The target is a nucleic acid-binding protein from Trichosporonaceae.

Target sequence: MLGLARPTLNTAKATLGQRGYAKATLIGRLGAKPEVRQAGNGKSYVTYNLAVPKPPKRNEEGEVVRDEQGYTVRDTNWFTIFNFRPTAAQYMANLEPGTQLMVEASLETRTTPTEAGNVKDLLLREISHQVVSRKKN

Starting binder sequence: SKNISPENWRIFRDTFSRLSRKVGMSPSEIRRIERIVAEKFNDKQLRNAIEDLEKFGPIGLDIFKEFLNQ

Predicted starting complex, target first:
């Protein structure tokens, strides 16, 4: 070690990496029409559930499992997303089930203590979305 | 207050305090927020807040707080 190194040798910022960052990009399909709700102050927000397919299932031989129509078999991740933008109802209320969205969302966690242990919840707050395709094959 | 029904006020206080204690909110913070709601909310806004708290539980508190300061 340098021992009595002069203070001038320490020019690196000690605060590197101090800002937090938690964001996700999700591509999935609406399970139902987005729900427009009124907040306590009378302003509106939108909430919706996004179905995001998991990777294709594989059998023990490593082969992709397919259904009778030849499509890959996949389980689904369901995400509840909240859009607090004042204009969200204008753009989202008429989206139909099955519409494919690409969603950028910020992530917040909440841990709630219970007698059975801690319960963890994830709040996904939409930053933006893009319609990728509409339902109708 | 803005013509708040006593029945809706009781429901709000019961629901809000129960969820707030569940997430560890202090009694003084609970009372402060209740005072703000009693002063600023009308009865429709109170019902909307109750619905969100009941539907979304602890996340409903986050939604409620999102709009409390607007």
């Amino acid at each position: 070690m340098l021992g009595l190194a002069r203070p001038t040798l320490n020019t690196a910022k000690a605060t590197l990496g101090q800002r937090g960052y938690a964001k996700a990009t999700l591509i999935g399909r609406l399970g139902a029409k987005p729900e427009v709700r009124q907040a306590g102050n009378g302003k509106s927000y939108v909430t919706y559930n996004l179905a995001v397919p998991k990777p294709p299932k594989r059998n023990e031989e490593g082969e992709v499992v397919r259904d009778e129509q030849g499509y890959t078999v996949r389980d689904t991740n369901w995400f509840t997303i909240f859009n607090f933008r004042p204009t969200a109802a204008q753009y989202m209320a008429n989206l139909e089930p099955g519409t494919q969205l690409m969603v950028e969302a910020s992530l917040e966690t909440r841990t709630t203590p219970t007698e059975a242990g801690n319960v963890k919840d994830l709040l996904l707050r939409e930053i933006s979305h893009q319609v990728v395709s509409r339902k109708k094959n | 207050s803005k013509n708040i029904s006593p029945e809706n006020w009781r429901i709000f206080r019961d629901t809000f305090s129960r969820l707030s204690r569940k997430v560890g909110m202090s009694p003084s913070e609970i009372r402060r927020i209740e005072r703000i709601v009693a002063e600023k909310f009308n009865d429709k806004q109170l019902r909307n807040a109750i619905e969100d708290l009941e539907k979304f539980g602890p996340i409903g508190l986050d939604i409620f707080k999102e709009f409390l300061n607007q």

Every structure and binding effect described here is a computed prediction, and none has been measured.

## Round 1: V23I, N48F, K55R and F56Y

The binder receives V23I in helix 1 and N48F, K55R and F56Y in helix 3. The starting design has no reliable docked position, so the old residues have no known partners. In silico, the variant ties with the start, which remains the running best. Its placement is just as uncertain.

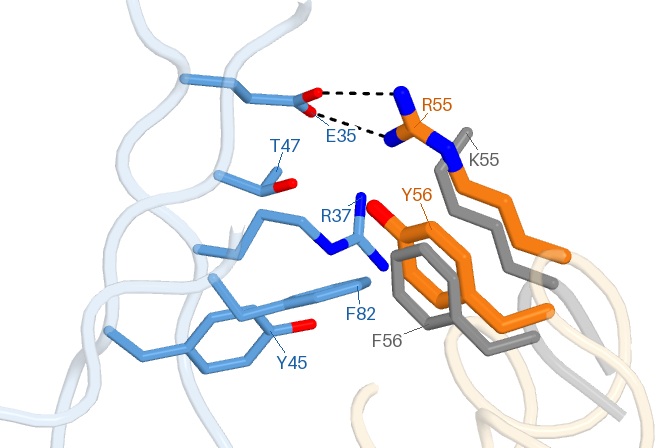
F56Y and K55R near target E35, R37, Y45, T47 and F82, with old side chains gray, new ones orange and target residues blue. Here and below, any dashes link polar atoms that lie close in one sampled model; the description keeps to bonds found in a majority of the models.

## Round 2: V23I

V23I is tried alone, enlarging a hydrophobic side chain with no assignable contacts. The variant performs about as well as the start in silico and is set aside. An extra methylene does not settle the binder's position.

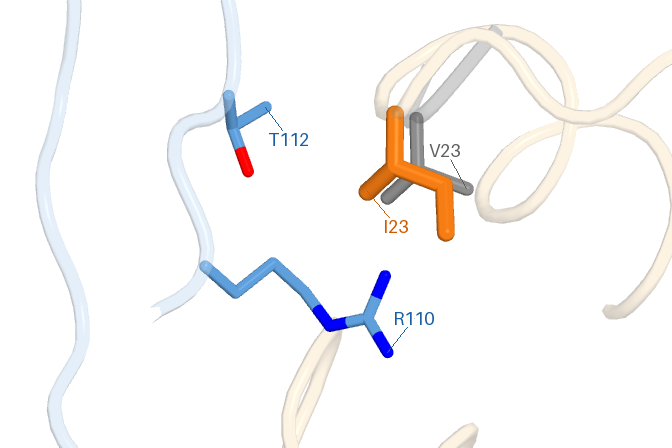
V23I beside target R110 and T112.

## Round 3: N48F

N48F alone swaps a small amide, also without known partners, for an aromatic ring. This design outperforms the start in silico and becomes the running best. The binder now docks convincingly, with F48 against target Q38, probably because the ring offers a broad surface to that strand. The same substitution brought no gain in round 1, so its companions there may have offset it.

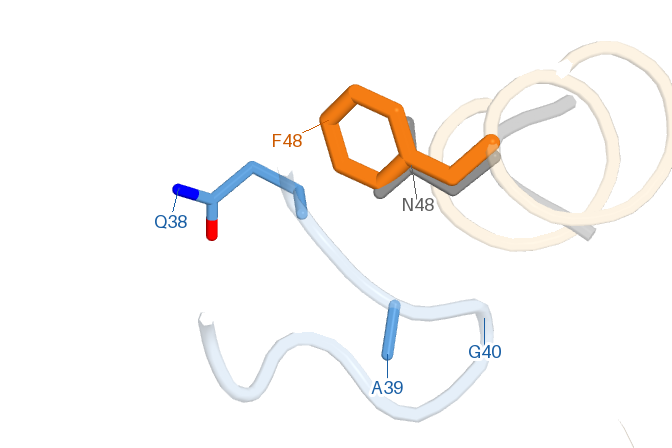
N48F with target Q38, A39 and G40.

## Round 4: P58A

Binder P58, in helix 4, rests against target R110. With P58A, the design underperforms the running best in silico and is dropped. The docked position becomes uncertain again. Proline may both cushion the arginine's aliphatic stem and hold the helix's first turn in shape.

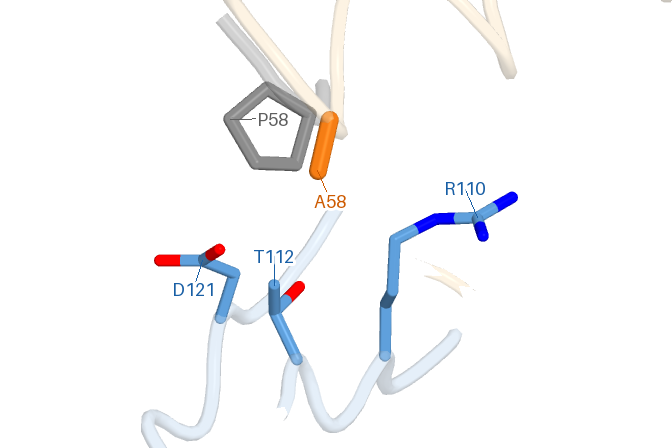
P58A with target R110, T112 and D121.

## Round 5: F41L

F41L changes a binder loop residue that lies over target G40. The variant underperforms by a wide margin in silico and is discarded. It can no longer be placed reliably. Glycine leaves the backbone exposed, and a flat ring plausibly covers it better than branched leucine does.

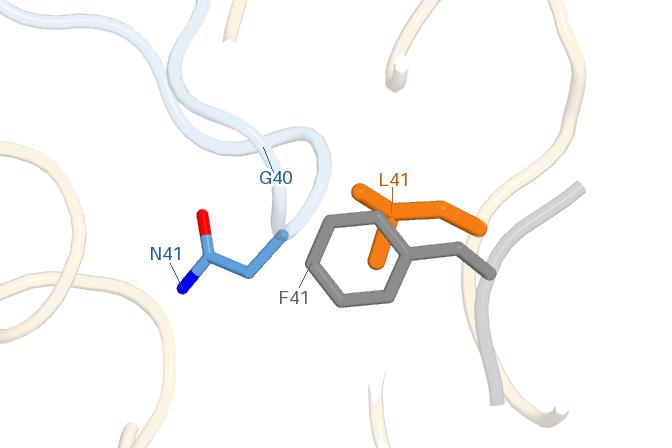
F41L near target G40 and N41.

## Round 6: F41Y

F41Y adds a hydroxyl to the same ring over target G40. In silico, tyrosine outperforms phenylalanine, and it is carried forward. Y41 still touches G40 and gains no partner, so the contacts do not explain the improvement.

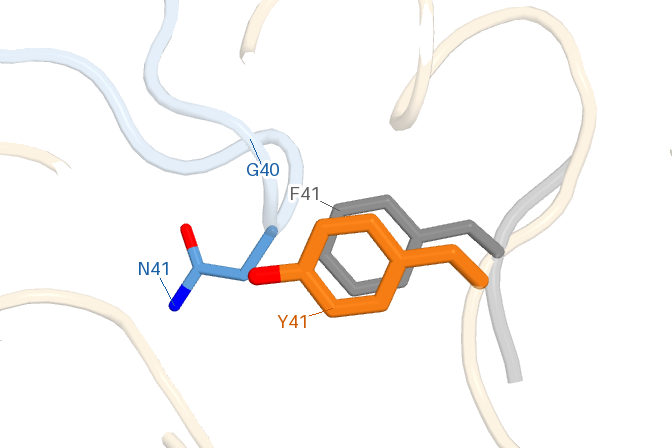
F41Y near target G40 and N41.

## Round 7: E66R

E66R reverses a charge in binder helix 4, where the glutamate touches target F84 and forms a salt bridge with target R125. The variant outperforms the running best in silico and replaces it. R66 keeps the F84 contact and pairs with target E108, though it sits near the positive R125. This patch offers both charges, and reaching the acid while lying against the ring appears to be the better arrangement.

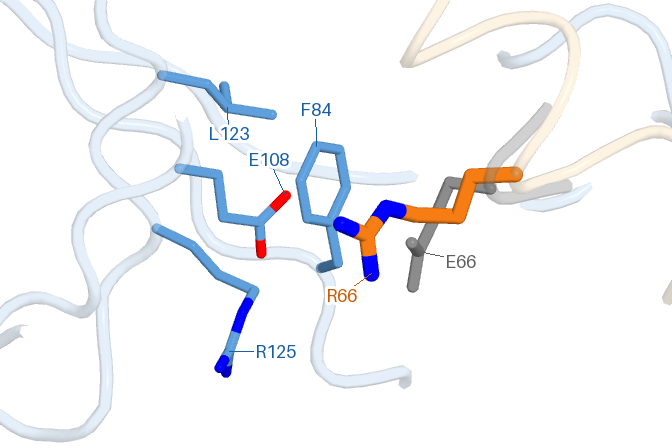
E66R among target F84, E108, L123 and R125.

## Round 8: V23I

V23I returns in a docked binder, where V23 touches target R110. In silico it matches the running best, so valine stays. I23 reaches target T112 as well as R110, but the added contact brings no evident benefit.

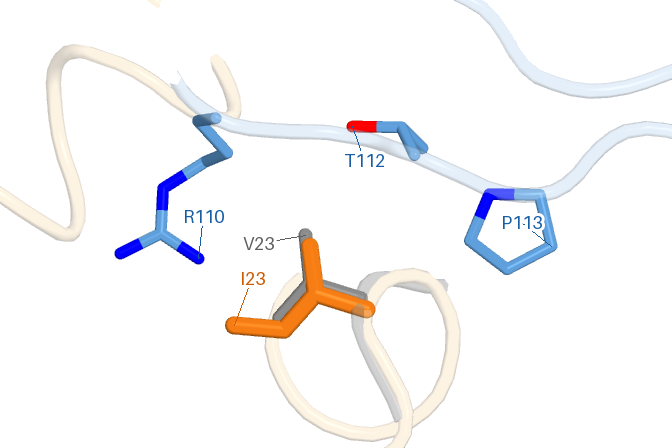
V23I with target R110, T112 and P113.

## Round 9: Y41H

Y41H puts a smaller, more polar ring in place of the binder tyrosine covering target G40. Histidine underperforms in silico and is not kept. It only grazes G40, suggesting that ring size matters here.

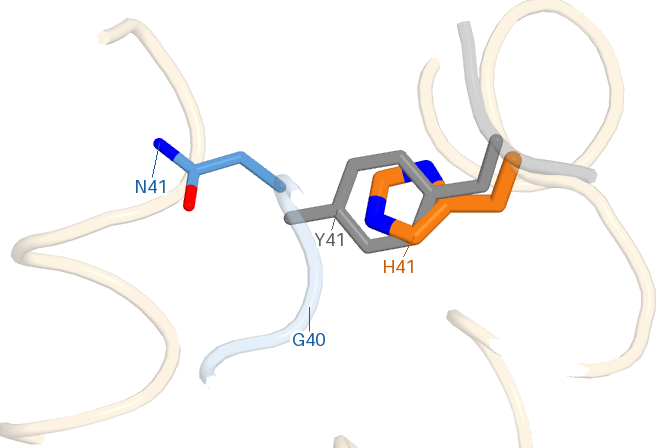
Y41H near target G40 and N41.

## Round 10: D52S

Binder D52, in helix 3, forms a salt bridge with target R37 and both touches and hydrogen-bonds to target Y45. D52S underperforms sharply in silico, and aspartate is retained. Serine preserves the hydrogen bond but loses the salt bridge and the snug fit against Y45. The hydrogen bond alone seems insufficient beside a positively charged arginine.

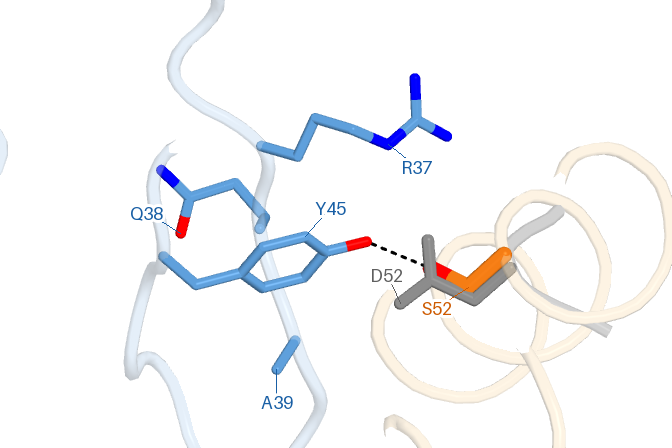
D52S with target R37, Q38, A39 and Y45.

## Round 11: F48M

F48M replaces the binder's ring against target Q38 with a flexible hydrophobic chain. In silico the design heavily underperforms the running best, which stands. M48 still touches Q38, so the loss is not a matter of a missing partner. Since phenylalanine also does better than asparagine, a rigid, flat face may be what counts.

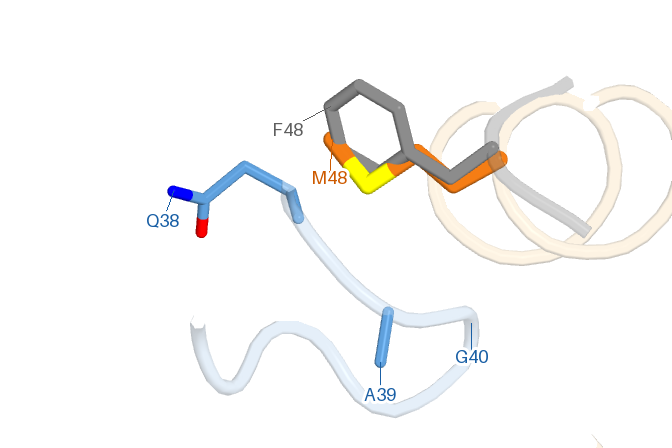
F48M with target Q38, A39 and G40.

## Round 12: K55L

K55L removes a positive charge from binder helix 3 that sits close to the positive R37 of the target. The result underperforms greatly in silico and is abandoned. L55 only brushes R37, while binder E51 gains a salt bridge to it. Relieving repulsion and adding an ion pair might be expected to help, so these contacts leave the result unexplained. With target E35 nearby, the site may prefer a long, positive side chain.

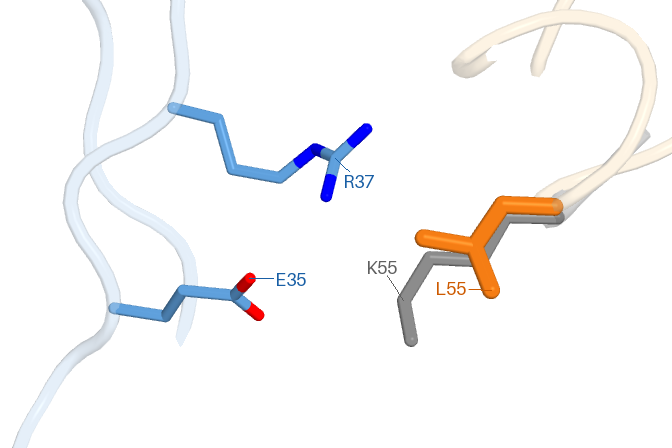
K55L with target E35 and R37.

## Round 13: Y41L

Y41L exchanges the binder's ring over target G40 for leucine. The variant underperforms in silico, so Y41 stays. This time the binder remains docked and L41 touches G40, perhaps because R66 now helps hold the complex. As in round 5, leucine seems a poorer cover than a large ring.

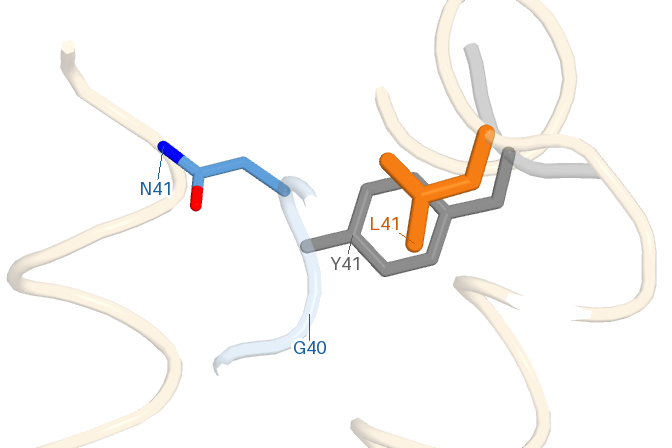
Y41L near target G40 and N41.

## Round 14: Y41F, Q45M, F48D and R66E

Y41F, Q45M, F48D and R66E are made together. Beforehand, binder Y41 and Q45 both touch target G40, and Q45 hydrogen-bonds to the backbone of target N41. Binder F48 meets target Q38, while R66 meets target F84 and E108, near R125. The combination underperforms severely in silico and is discarded. No dependable docked position remains. It undoes two earlier gains and removes the ring at 48 and a polar group at 45, but the blame cannot be apportioned.

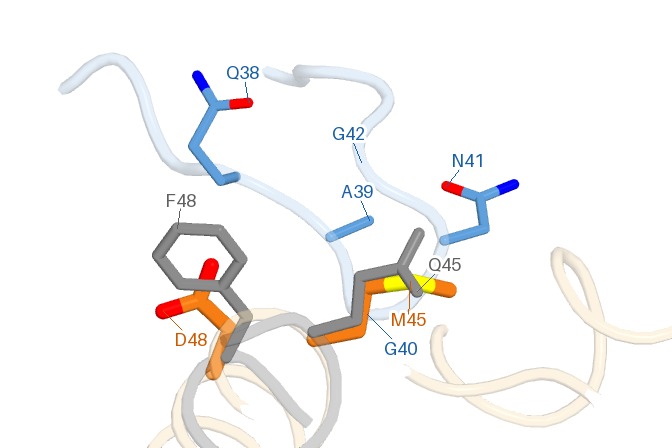
Q45M and F48D near target Q38, A39, G40, N41 and G42, with the variant laid onto the earlier design's pose.

## Round 15: R13M, Q45D, K55R and K65M

The binder takes R13M, Q45D, K55R and K65M. R13 in helix 1 and K65 in helix 4 have no lasting contact with the target. Q45 in helix 3 meets target G40 and the N41 backbone, and K55 lies near target R37. This set outperforms the running best in silico, and all four substitutions are carried forward.

D45 keeps the glutamine's contacts, and R55 forms a salt bridge with target E35 while still near R37. Neither methionine engages the target. Binder Y41 loses its G40 contact, and binder F67 loses its contact and backbone hydrogen bond with target N41. The new salt bridge is a plausible contributor, but no substitution is isolated.

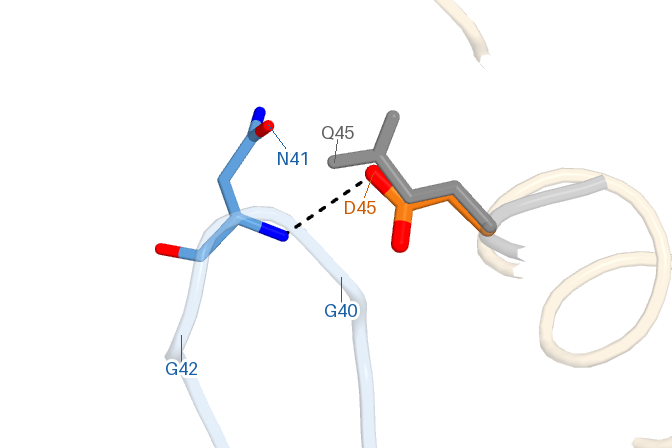
Q45D with target G40, N41 and G42.

## Round 16: F67L

F67L shrinks a residue in binder helix 4 that nestles among target A39, K43, Y45 and F84. In silico, leucine underperforms, and phenylalanine is kept. L67 retains A39 and Y45 and makes a backbone hydrogen bond to K43, but no longer lies against K43 or F84. Binder Q70 also loses its hydrogen bond to K43. Binder Y41 gains contact with target G40 and N41, and binder F48 with target A39, yet these apparently cannot make up for a ring spanning the site.

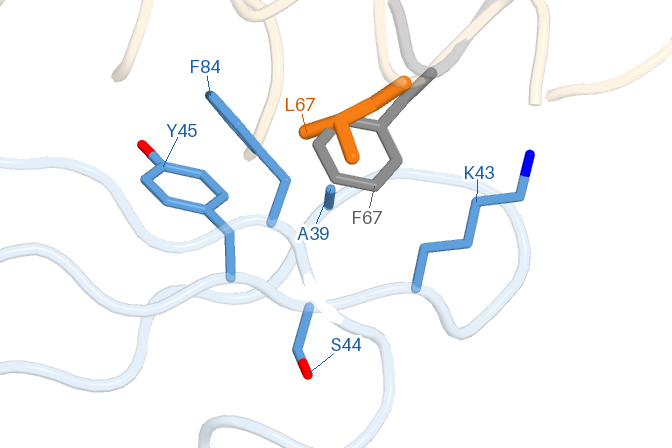
F67L among target A39, K43, S44, Y45 and F84.

## What the target wants

The overall best is the design from round 15, carrying R13M, F41Y, Q45D, N48F, K55R, K65M and E66R. It far outperforms the start in silico and has a confidently predicted interface.

Final binder sequence: SKNISPENWRIFMDTFSRLSRKVGMSPSEIRRIERIVAEKYNDKDLRFAIEDLERFGPIGLDIFMRFLNQ

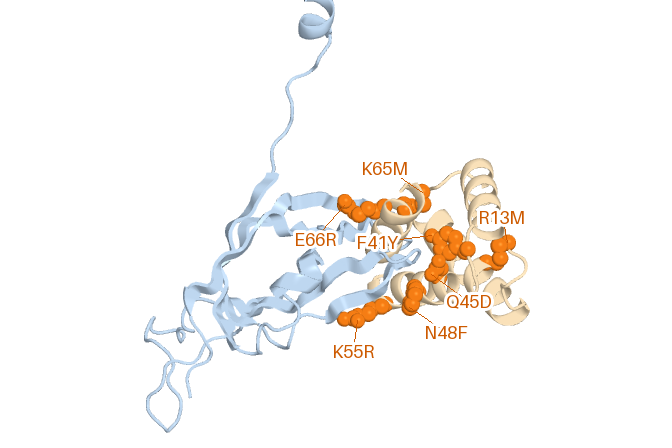
The final complex, with the target pale blue, the binder pale orange and side chains that differ from the start as orange spheres.

The predictions favor a binder that lays helices 3 and 4 across the target's strands. Aromatic rings are preferred at binder 48, against target Q38, and at 67, against target A39, K43, Y45 and F84. Proline suits 58, beside target R110. Tyrosine does best at 41, although it makes no lasting target contact in the final model. Binder F56, I59 and I63 form a hydrophobic patch around target F82, but none was tested alone.

Around this core, the predictions favor aspartate at 52 for target R37, arginine at 66 for target E108, and a positive side chain at 55, near target E35. The model also pairs binder D45 with the target's N41 backbone, D62 with target R110 and Q70 with target K43, though their separate worth is unknown. At the edge, binder K22 touches target T112, and valine and isoleucine serve about equally at 23.

The changes to avoid, by these predictions, are trading the rings at 41, 48 or 67 for smaller or aliphatic side chains, replacing P58 with alanine, and removing the charge at 52 or 55, even where a neighboring like charge makes removal look attractive.